Tuning a helical minibinder against a DUF7426 domain-containing protein

The binder covered a largely helical surface of this DUF7426 domain-containing protein, where aromatic and aliphatic side chains lay among charged ones. The binder itself had 69 residues in three helices, with the first and third making most of the contacts. All structures and binding outcomes here were computed, not measured.

Target sequence: MATRYDDLDEHYDPDLYLPIDGVVYQIPAPPIAEVDRIRPFLWGDKSEEFDPQLEQAEVEKILGPAYMEMTTNSVPAPYVNHAGRTALIHFCSGPQGPELGRAHWAFAHLSERIDAPKLLAFMRAERDKKRNADAAREAVKADV

Starting binder: SDERNRQIFRLFRELIKLVIRLREARDPEERRRIRREIIEVVERLAEFPSGRNEQEAEELAEIAIDIFA

A model of the two together, with the target as the first chain:
């Protein structure tokens, strides 16, 4: 008998969910070919070519159907851009992409509304999440 | 504002570039240099929150290195 695993979709949702003004926008995870295409422009050897015009195009692409939905809902351009920039970090910056994306998303809110102690508390919480996740992985390895 | 958010994004892009370089670097002296660059970027990110001081900026930089590198 060959071993057959469940469909990954049954256990995993790779999409990013960004709330803006009470509406949660679902940003579909890009295919790996799309991540590979854009990565050199974001943080690789082509990053100097990443001008504002290219950034706008990539923001629109990474948001996918959510871009149209945001437009229909009259979401202000700065919020649309922040969502797209966050999605680029979240999906395209490697294993810590989700953590970096969360920090980037919160930083705009923090920079307008939160003093340095609140930012520090936020960063400490993110560190603790990472440490707990690392400890859980090490505990699993010790049990095997 | 969008300009402020764009500046924050630019700093995150720089941070990500440095984290990638740190993961690839094997020479201890190169790694120390990259860690100092990461600290400098995080210090600039800390300039955006109100109430900043040098000690808090240093702790933020150490936490960022711990999380992202």
């Amino acid at each position: 008998m060959a071993t057959r695993y469940d469909d990954l979709d049954e256990h995993y949702d790779p999409d990013l969910y960004l709330p803006i003004d009470g509406v949660v926008y679902q940003i579909p995870a890009p295919p790996i070919a799309e991540v590979d295409r854009i990565r050199p422009f974001l943080w690789g050897d082509k990053s100097e070519e990443f001008d504002p015009q290219l950034e706008q195009a990539e923001v629109e692409k990474i948001l996918g159907p959510a871009y149209m939905e945001m437009t229909t809902n009259s979401v202000p351009a700065p919020y649309v851009n922040h969502a797209g920039r966050t999605a680029l970090i979240h999906f395209c910056s490697g294993p810590q992409g989700p953590e970096l994306g969360r920090a980037h998303w919160a930083f705009a809110h923090l920079s307008e509304r939160i003093d340095a102690p609140k930012l520090l508390a936020f960063m400490r919480a993110e560190r603790d999440k990472k440490r707990n996740a690392d400890a859980a992985r090490e505990a699993v390895k010790a049990d095997v | 504002s969008d300009e402020r958010n764009r500046q924050i994004f630019r700093l995150f892009r720089e941070l990500i570039k440095l984290v990638i370089r740190l993961r690839e670097a094997r020479d201890p002296e190169e790694r120390r240099r990259i860690r100092r660059e990461i600290i400098e970027v995080v210090e600039r990110l800390a300039e955006f929150p109100s109430g900043r001081n040098e000690q808090e900026a240093e702790e933020l930089a150490e936490i960022a290195i711990d999380i992202f590198a």

Each candidate was made from, and compared with, the best design up to that point, which I call the reference. Mutations are always in the binder.

The first candidate, F48L in helix 2, was predicted to leave binding about the same. The phenylalanine had only grazed target S111, and the leucine only grazed target A116, so there was apparently little contact at stake. The starting design remained the reference.

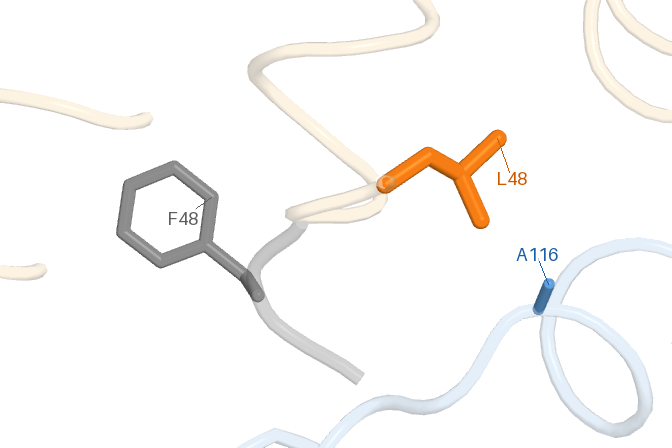
F48L near target A116, with the old binder overlaid on the new pose, the old side chain in gray, the new one in orange and target residues in blue. In every panel, a dashed line is a polar contact in that particular model; a bond that most other predictions lack is treated as absent in the text.

G51F, in the loop between helices 2 and 3, gave a large predicted boost in binding. Glycine, lacking a side chain, had hardly reached target A116, whereas the phenyl ring lay against both A116 and L120. Covering this nonpolar patch probably explained the gain. Binder L15, R23 and L60 also picked up target L100, P95 and F107, respectively, although L60 lost L119. This became the reference.

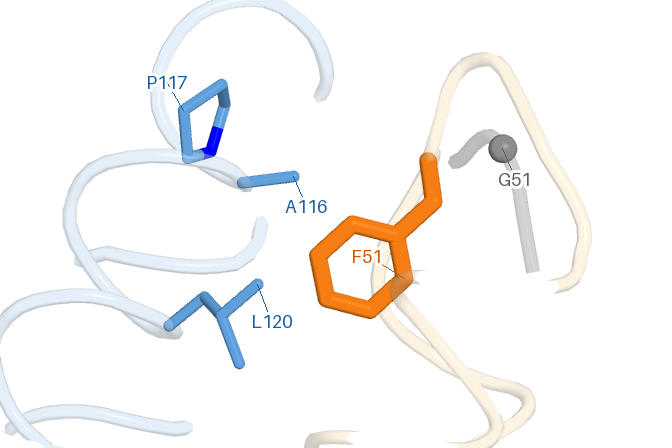
G51F with target A116, P117 and L120.

Pairing R6A in helix 1 with F51H was predicted to diminish binding sharply. Alanine removed a positive charge near target R85, which should if anything have eased repulsion. The smaller, more polar histidine, however, kept neither target A116 nor L120, making it the likelier cause. Neither mutation was kept.

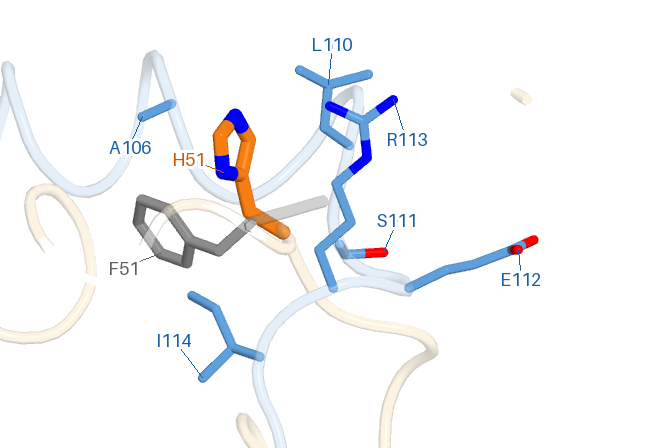
F51H near target A106 and L110 to I114, with the old binder overlaid on the new pose.

Predicted binding also fell a long way with L15A and R23I in helix 1 plus E59D and A64G in helix 3. The first two gave up target L100 and P95. The shorter D59 held its salt bridge to target R124 but lost L120. Position 64 had no lasting contact either way, though glycine may have loosened the helix, since binder I67 lost target E126, R127 and K130. The reference stood.

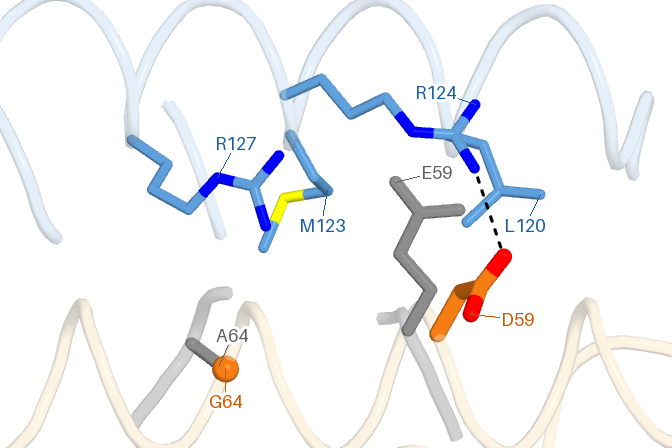
E59D and A64G with target L120, M123, R124 and R127.

F51M with L60S in helix 3 was predicted to diminish binding greatly. Flexible methionine only brushed target L120, where the ring had covered it and A116. Binder L60 had nestled against target F107, L120 and M123, and the small, polar serine barely reached L120. Both mutations thinned the nonpolar contact, and both were dropped.

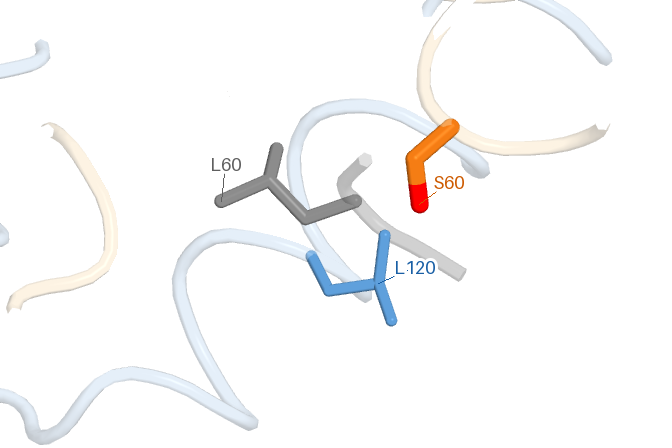
L60S near target L120, with the old binder overlaid on the new pose.

On its own, the loop mutation P49A was predicted to diminish binding. Proline had rested on target L119, which alanine scarcely reached. Proline also restricts the backbone, so it may have helped shape the loop carrying F51. It stayed in the reference.

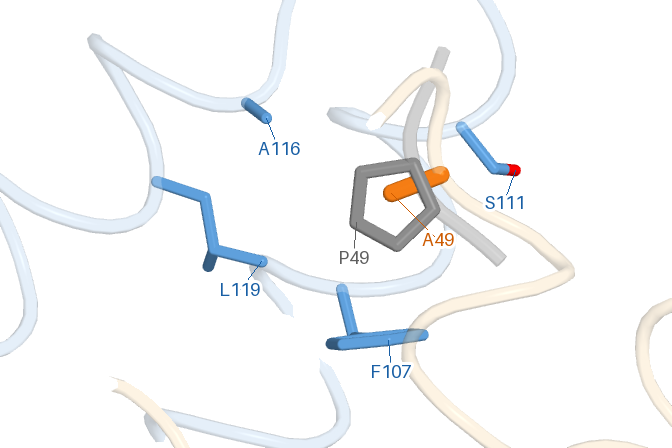
P49A with target F107, S111, A116 and L119.

Combining F9W in helix 1 with L60A brought a steep predicted drop in binding. Tryptophan kept target E55, R85 and I89, traded H104 for L42, W43 and L88, and hydrogen bonded to E55. Alanine at 60, meanwhile, lost target F107 and only skimmed L120 and M123. Shrinking L60 was a plausible cause, but the larger ring could have contributed, and the pair was discarded.

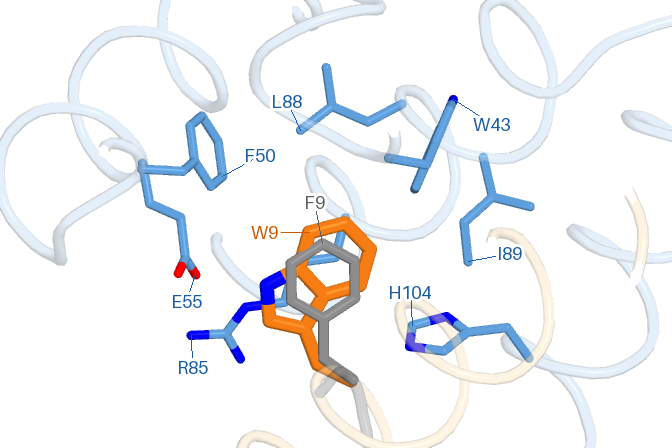
F9W with target W43, F50, E55, R85, L88, I89 and H104.

I16F in helix 1 and F68Y in helix 3 were together predicted to diminish binding markedly. Isoleucine had fitted among target W43, I89, S93 and L100, while phenylalanine retained only L100, suggesting it was too bulky for that spot. Tyrosine stayed against target E99 and L100 but lost A103. Neither was carried forward.

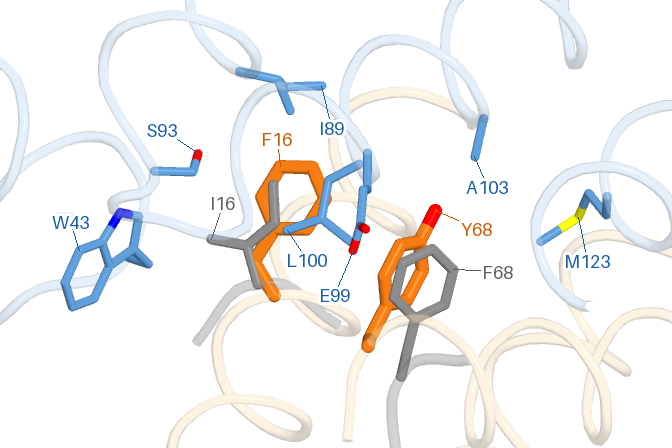
I16F and F68Y with target W43, I89, S93, E99, L100 and A103.

Two helix 1 mutations, D2E and I20N, were predicted to boost binding. Glutamate preserved the hydrogen bond to target N81 and the salt bridge to R85, while letting go of P78. Asparagine still leaned on target W43 and added a hydrogen bond to the S93 backbone, which an isoleucine side chain cannot make. That bond was a reasonable explanation, though it was not tested alone. The candidate became the reference.

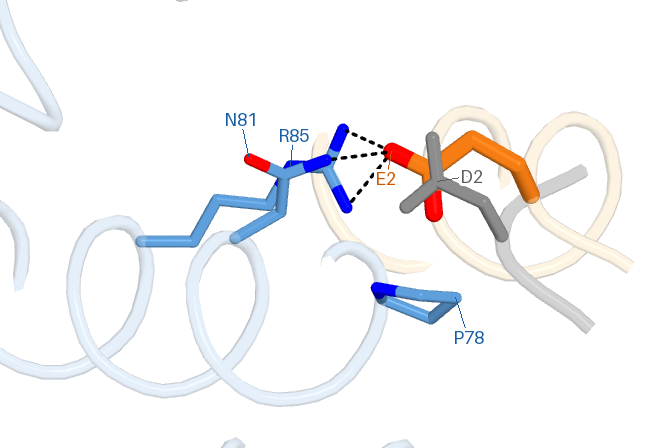
D2E with target P78, N81 and R85.

For I8E in helix 1 with F51Y, the prediction was greatly diminished binding. Position 8 swapped a nonpolar contact with target A108 for a charged side chain against H109. Tyrosine at 51 lost target A116 and found no stable replacement, perhaps because its hydroxyl suited the nonpolar patch poorly. The reference was unchanged.

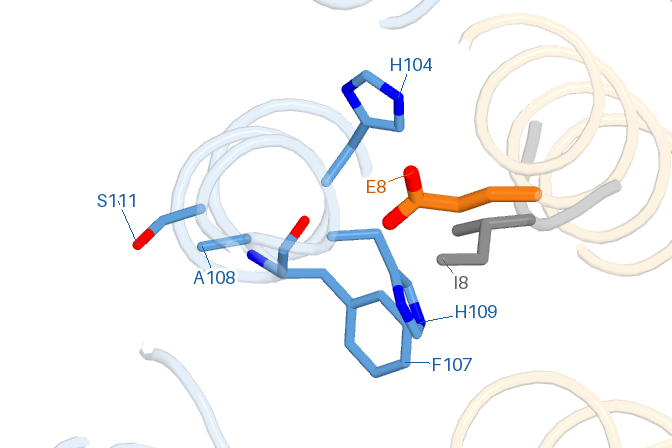
I8E with target H104, F107, A108, H109 and S111.

P49L with E56S in helix 3 was predicted to diminish binding substantially. Leucine reached target F107 and S111 as well as L119, but removed proline's backbone constraint, and serine lost the contact glutamate had made with target L120. The hydrogen bond from binder N20 to target S93 also disappeared. Both mutations were left behind.

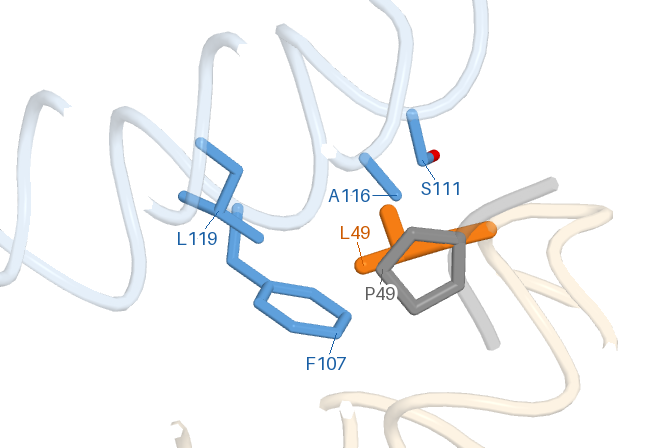
P49L with target F107, S111, A116 and L119.

P49A, now made in the reference carrying E2 and N20, was again predicted to diminish binding. Alanine touched target F107 in place of L119. Seeing this in two backgrounds strengthened the case for proline, which was retained.

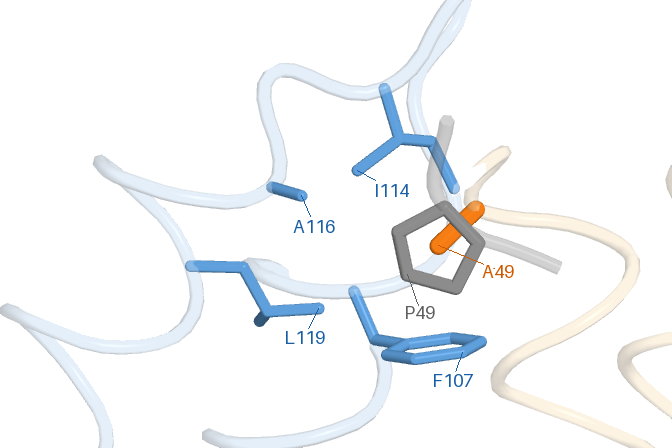
P49A with target F107, I114, A116 and L119.

A large predicted loss of binding followed from E56Y alone. Tyrosine lay against target L120 just as glutamate had, while binder P49 lost target L119. The ring may have crowded the neighboring loop, but the contacts did not explain a drop this big. E56 was kept.

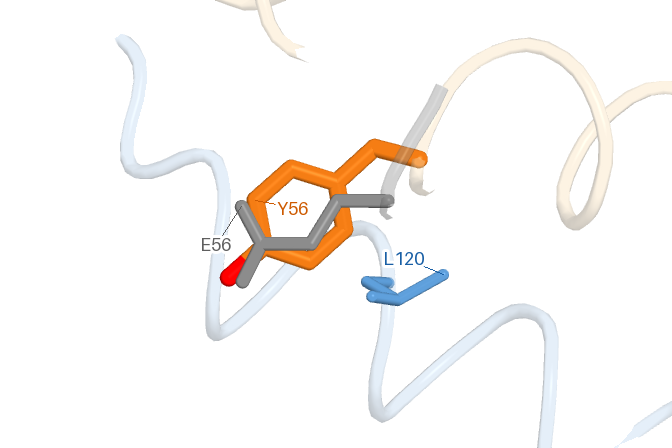
E56Y with target L120.

R4I and I16T in helix 1, I39R in helix 2 and A64M in helix 3 were jointly predicted to boost binding. Position 4 exchanged a hydrogen bond to target S111 for contact with H109, which binder N5 also engaged. Threonine, compact and branched like isoleucine, held target W43 and S93 and traded I89 for L100. Position 39 stayed off the interface, while methionine reached target F107, which alanine had not. No single mutation could be credited, and all four entered the reference.

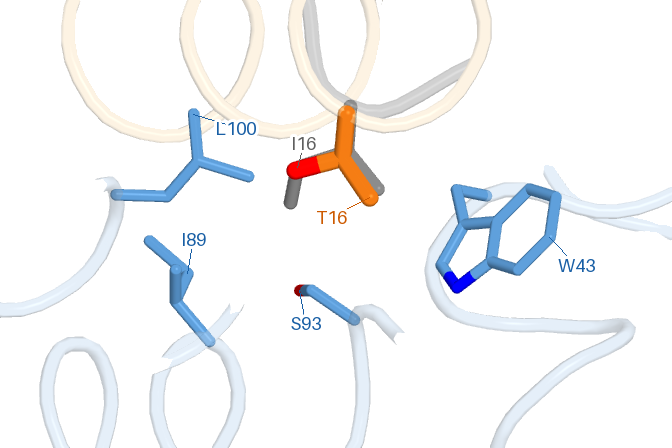
I16T with target W43, I89, S93 and L100.

Changing helix 1 with I4N, I8F, F9Q and F12T was predicted to diminish binding severely. In the reference, I4 and I8 had met target H109 and F107, F9 had sat among target L42, F50, E55, R85 and I89, and F12 among I89, A103, H104 and F107. The candidate could not be placed reliably, so its own contacts were unknown. Making both central rings polar probably removed too much nonpolar surface, and the set was rejected.

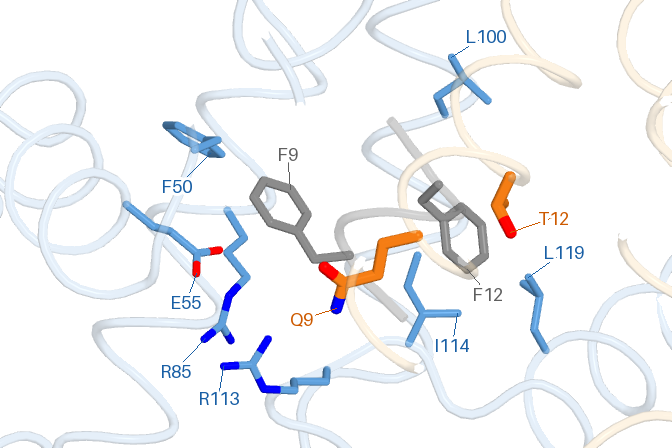
F9Q and F12T with target F50, E55, R85, L100, R113, I114 and L119.

N20V, P49Y, F51M and F68Y together produced a major predicted decline in binding. Valine could not keep the hydrogen bond to target S93, and methionine left target A116 and L120. Y49 and Y68 gained hydrogen bonds to the backbones of target F107 and E99, but lost A116 and A103, respectively. The new bonds apparently did not offset the losses, so the reference stood.

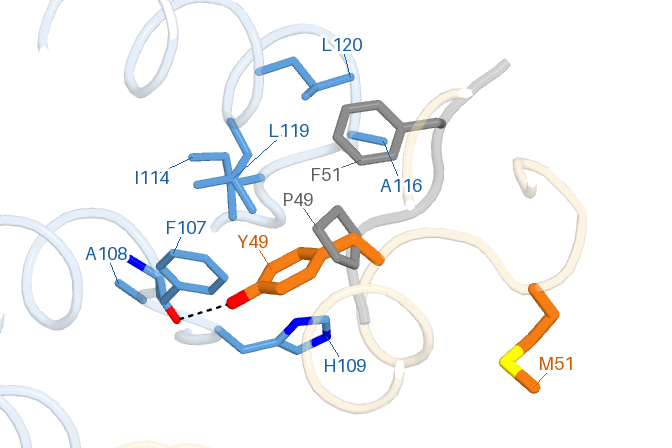
P49Y and F51M with target F107, I114, A116, L119 and L120.

F9E, F12I and K17M in helix 1, with I67L in helix 3, were predicted to diminish binding drastically. K17 had lain along target W43, and I67 against target E126, R127 and K130, but the new complex was too uncertain for its contacts to be read. A negative charge replacing F9, near target E55 and several nonpolar residues, was a likely problem. None of the four was kept.

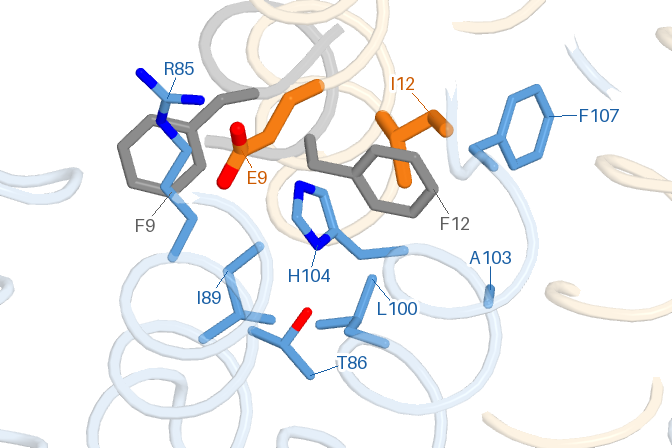
F9E and F12I with target R85, I89, L100, A103, H104 and F107, the variant overlaid on the earlier design's pose.

With F12V and E56D, predicted binding was essentially unchanged. Valine kept target I89 and H104 while losing A103 and F107, and aspartate still touched target L120. A smaller nonpolar residue at 12 and a shorter acid at 56 thus seemed tolerable, at least together, but the reference was not replaced.

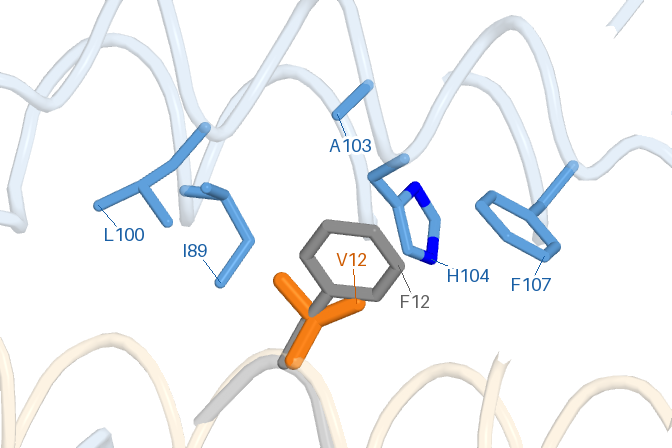
F12V with target I89, L100, A103, H104 and F107.

At the N-terminus, S1R and E2S made no real difference to predicted binding. Position 1 only grazed target H109 with either side chain. Serine at 2 lost both the hydrogen bond to target N81 and the salt bridge to R85, suggesting that these peripheral contacts contributed little. The reference stayed as it was.

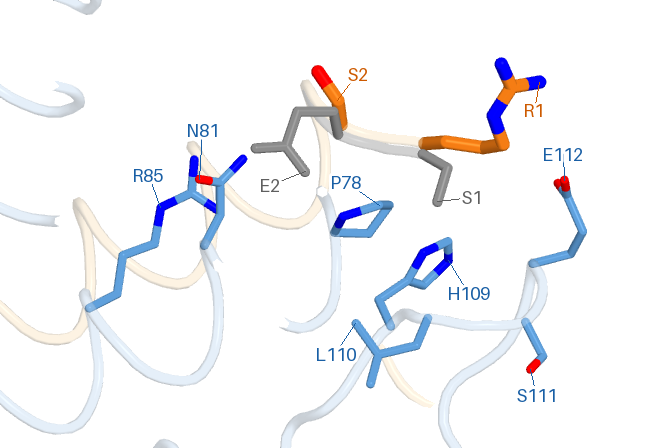
S1R and E2S with target P78, N81, R85 and H109 to E112.

The best design overall carried D2E, R4I, I16T, I20N, I39R, G51F and A64M. It had a confidently modelled interface and was predicted to bind far better than the starting binder.

Final binder: SEEINRQIFRLFRELTKLVNRLREARDPEERRRIRREIREVVERLAEFPSFRNEQEAEELAEIMIDIFA

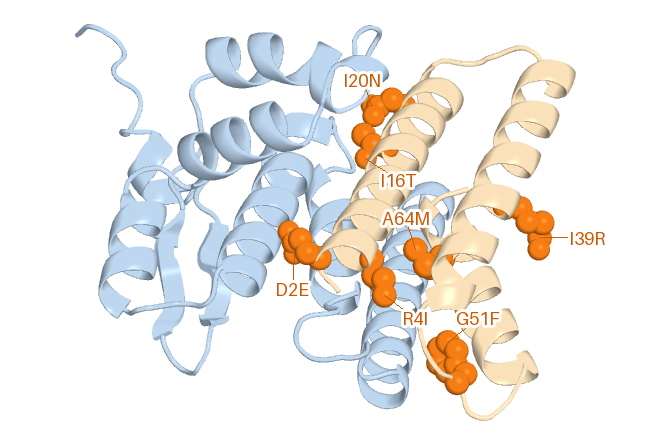
The final complex, with the target in pale blue, the binder in pale orange and side chains that differ from the start as orange spheres.

For this target, the predictions most clearly favored phenylalanine at binder position 51, over target A116 and L120, and proline at 49, against target L119. Along helix 1 they favored F9 beside target I89, a nonpolar residue at 12, a compact one at 16 by target W43, and N20 bonding to the target S93 backbone. In helix 3 they favored an acid at 56, leucine at 60 against target M123 and phenylalanine at 68 by target L100 and A103. Much of this evidence came from grouped mutations. Binder R13, bonded to the target backbone, and the salt bridges from E59 and D66 to target R124 and R131 persisted but were never tested alone, while positions 1, 2 and 48 looked forgiving.

The predictions argued against alanine at 49 and tyrosine at 56 and, less directly, against replacing F51, shrinking L60, putting a ring at 16 or making position 9 polar. They favored snug nonpolar contacts in the middle of the interface, with polar groups placed where they had a partner.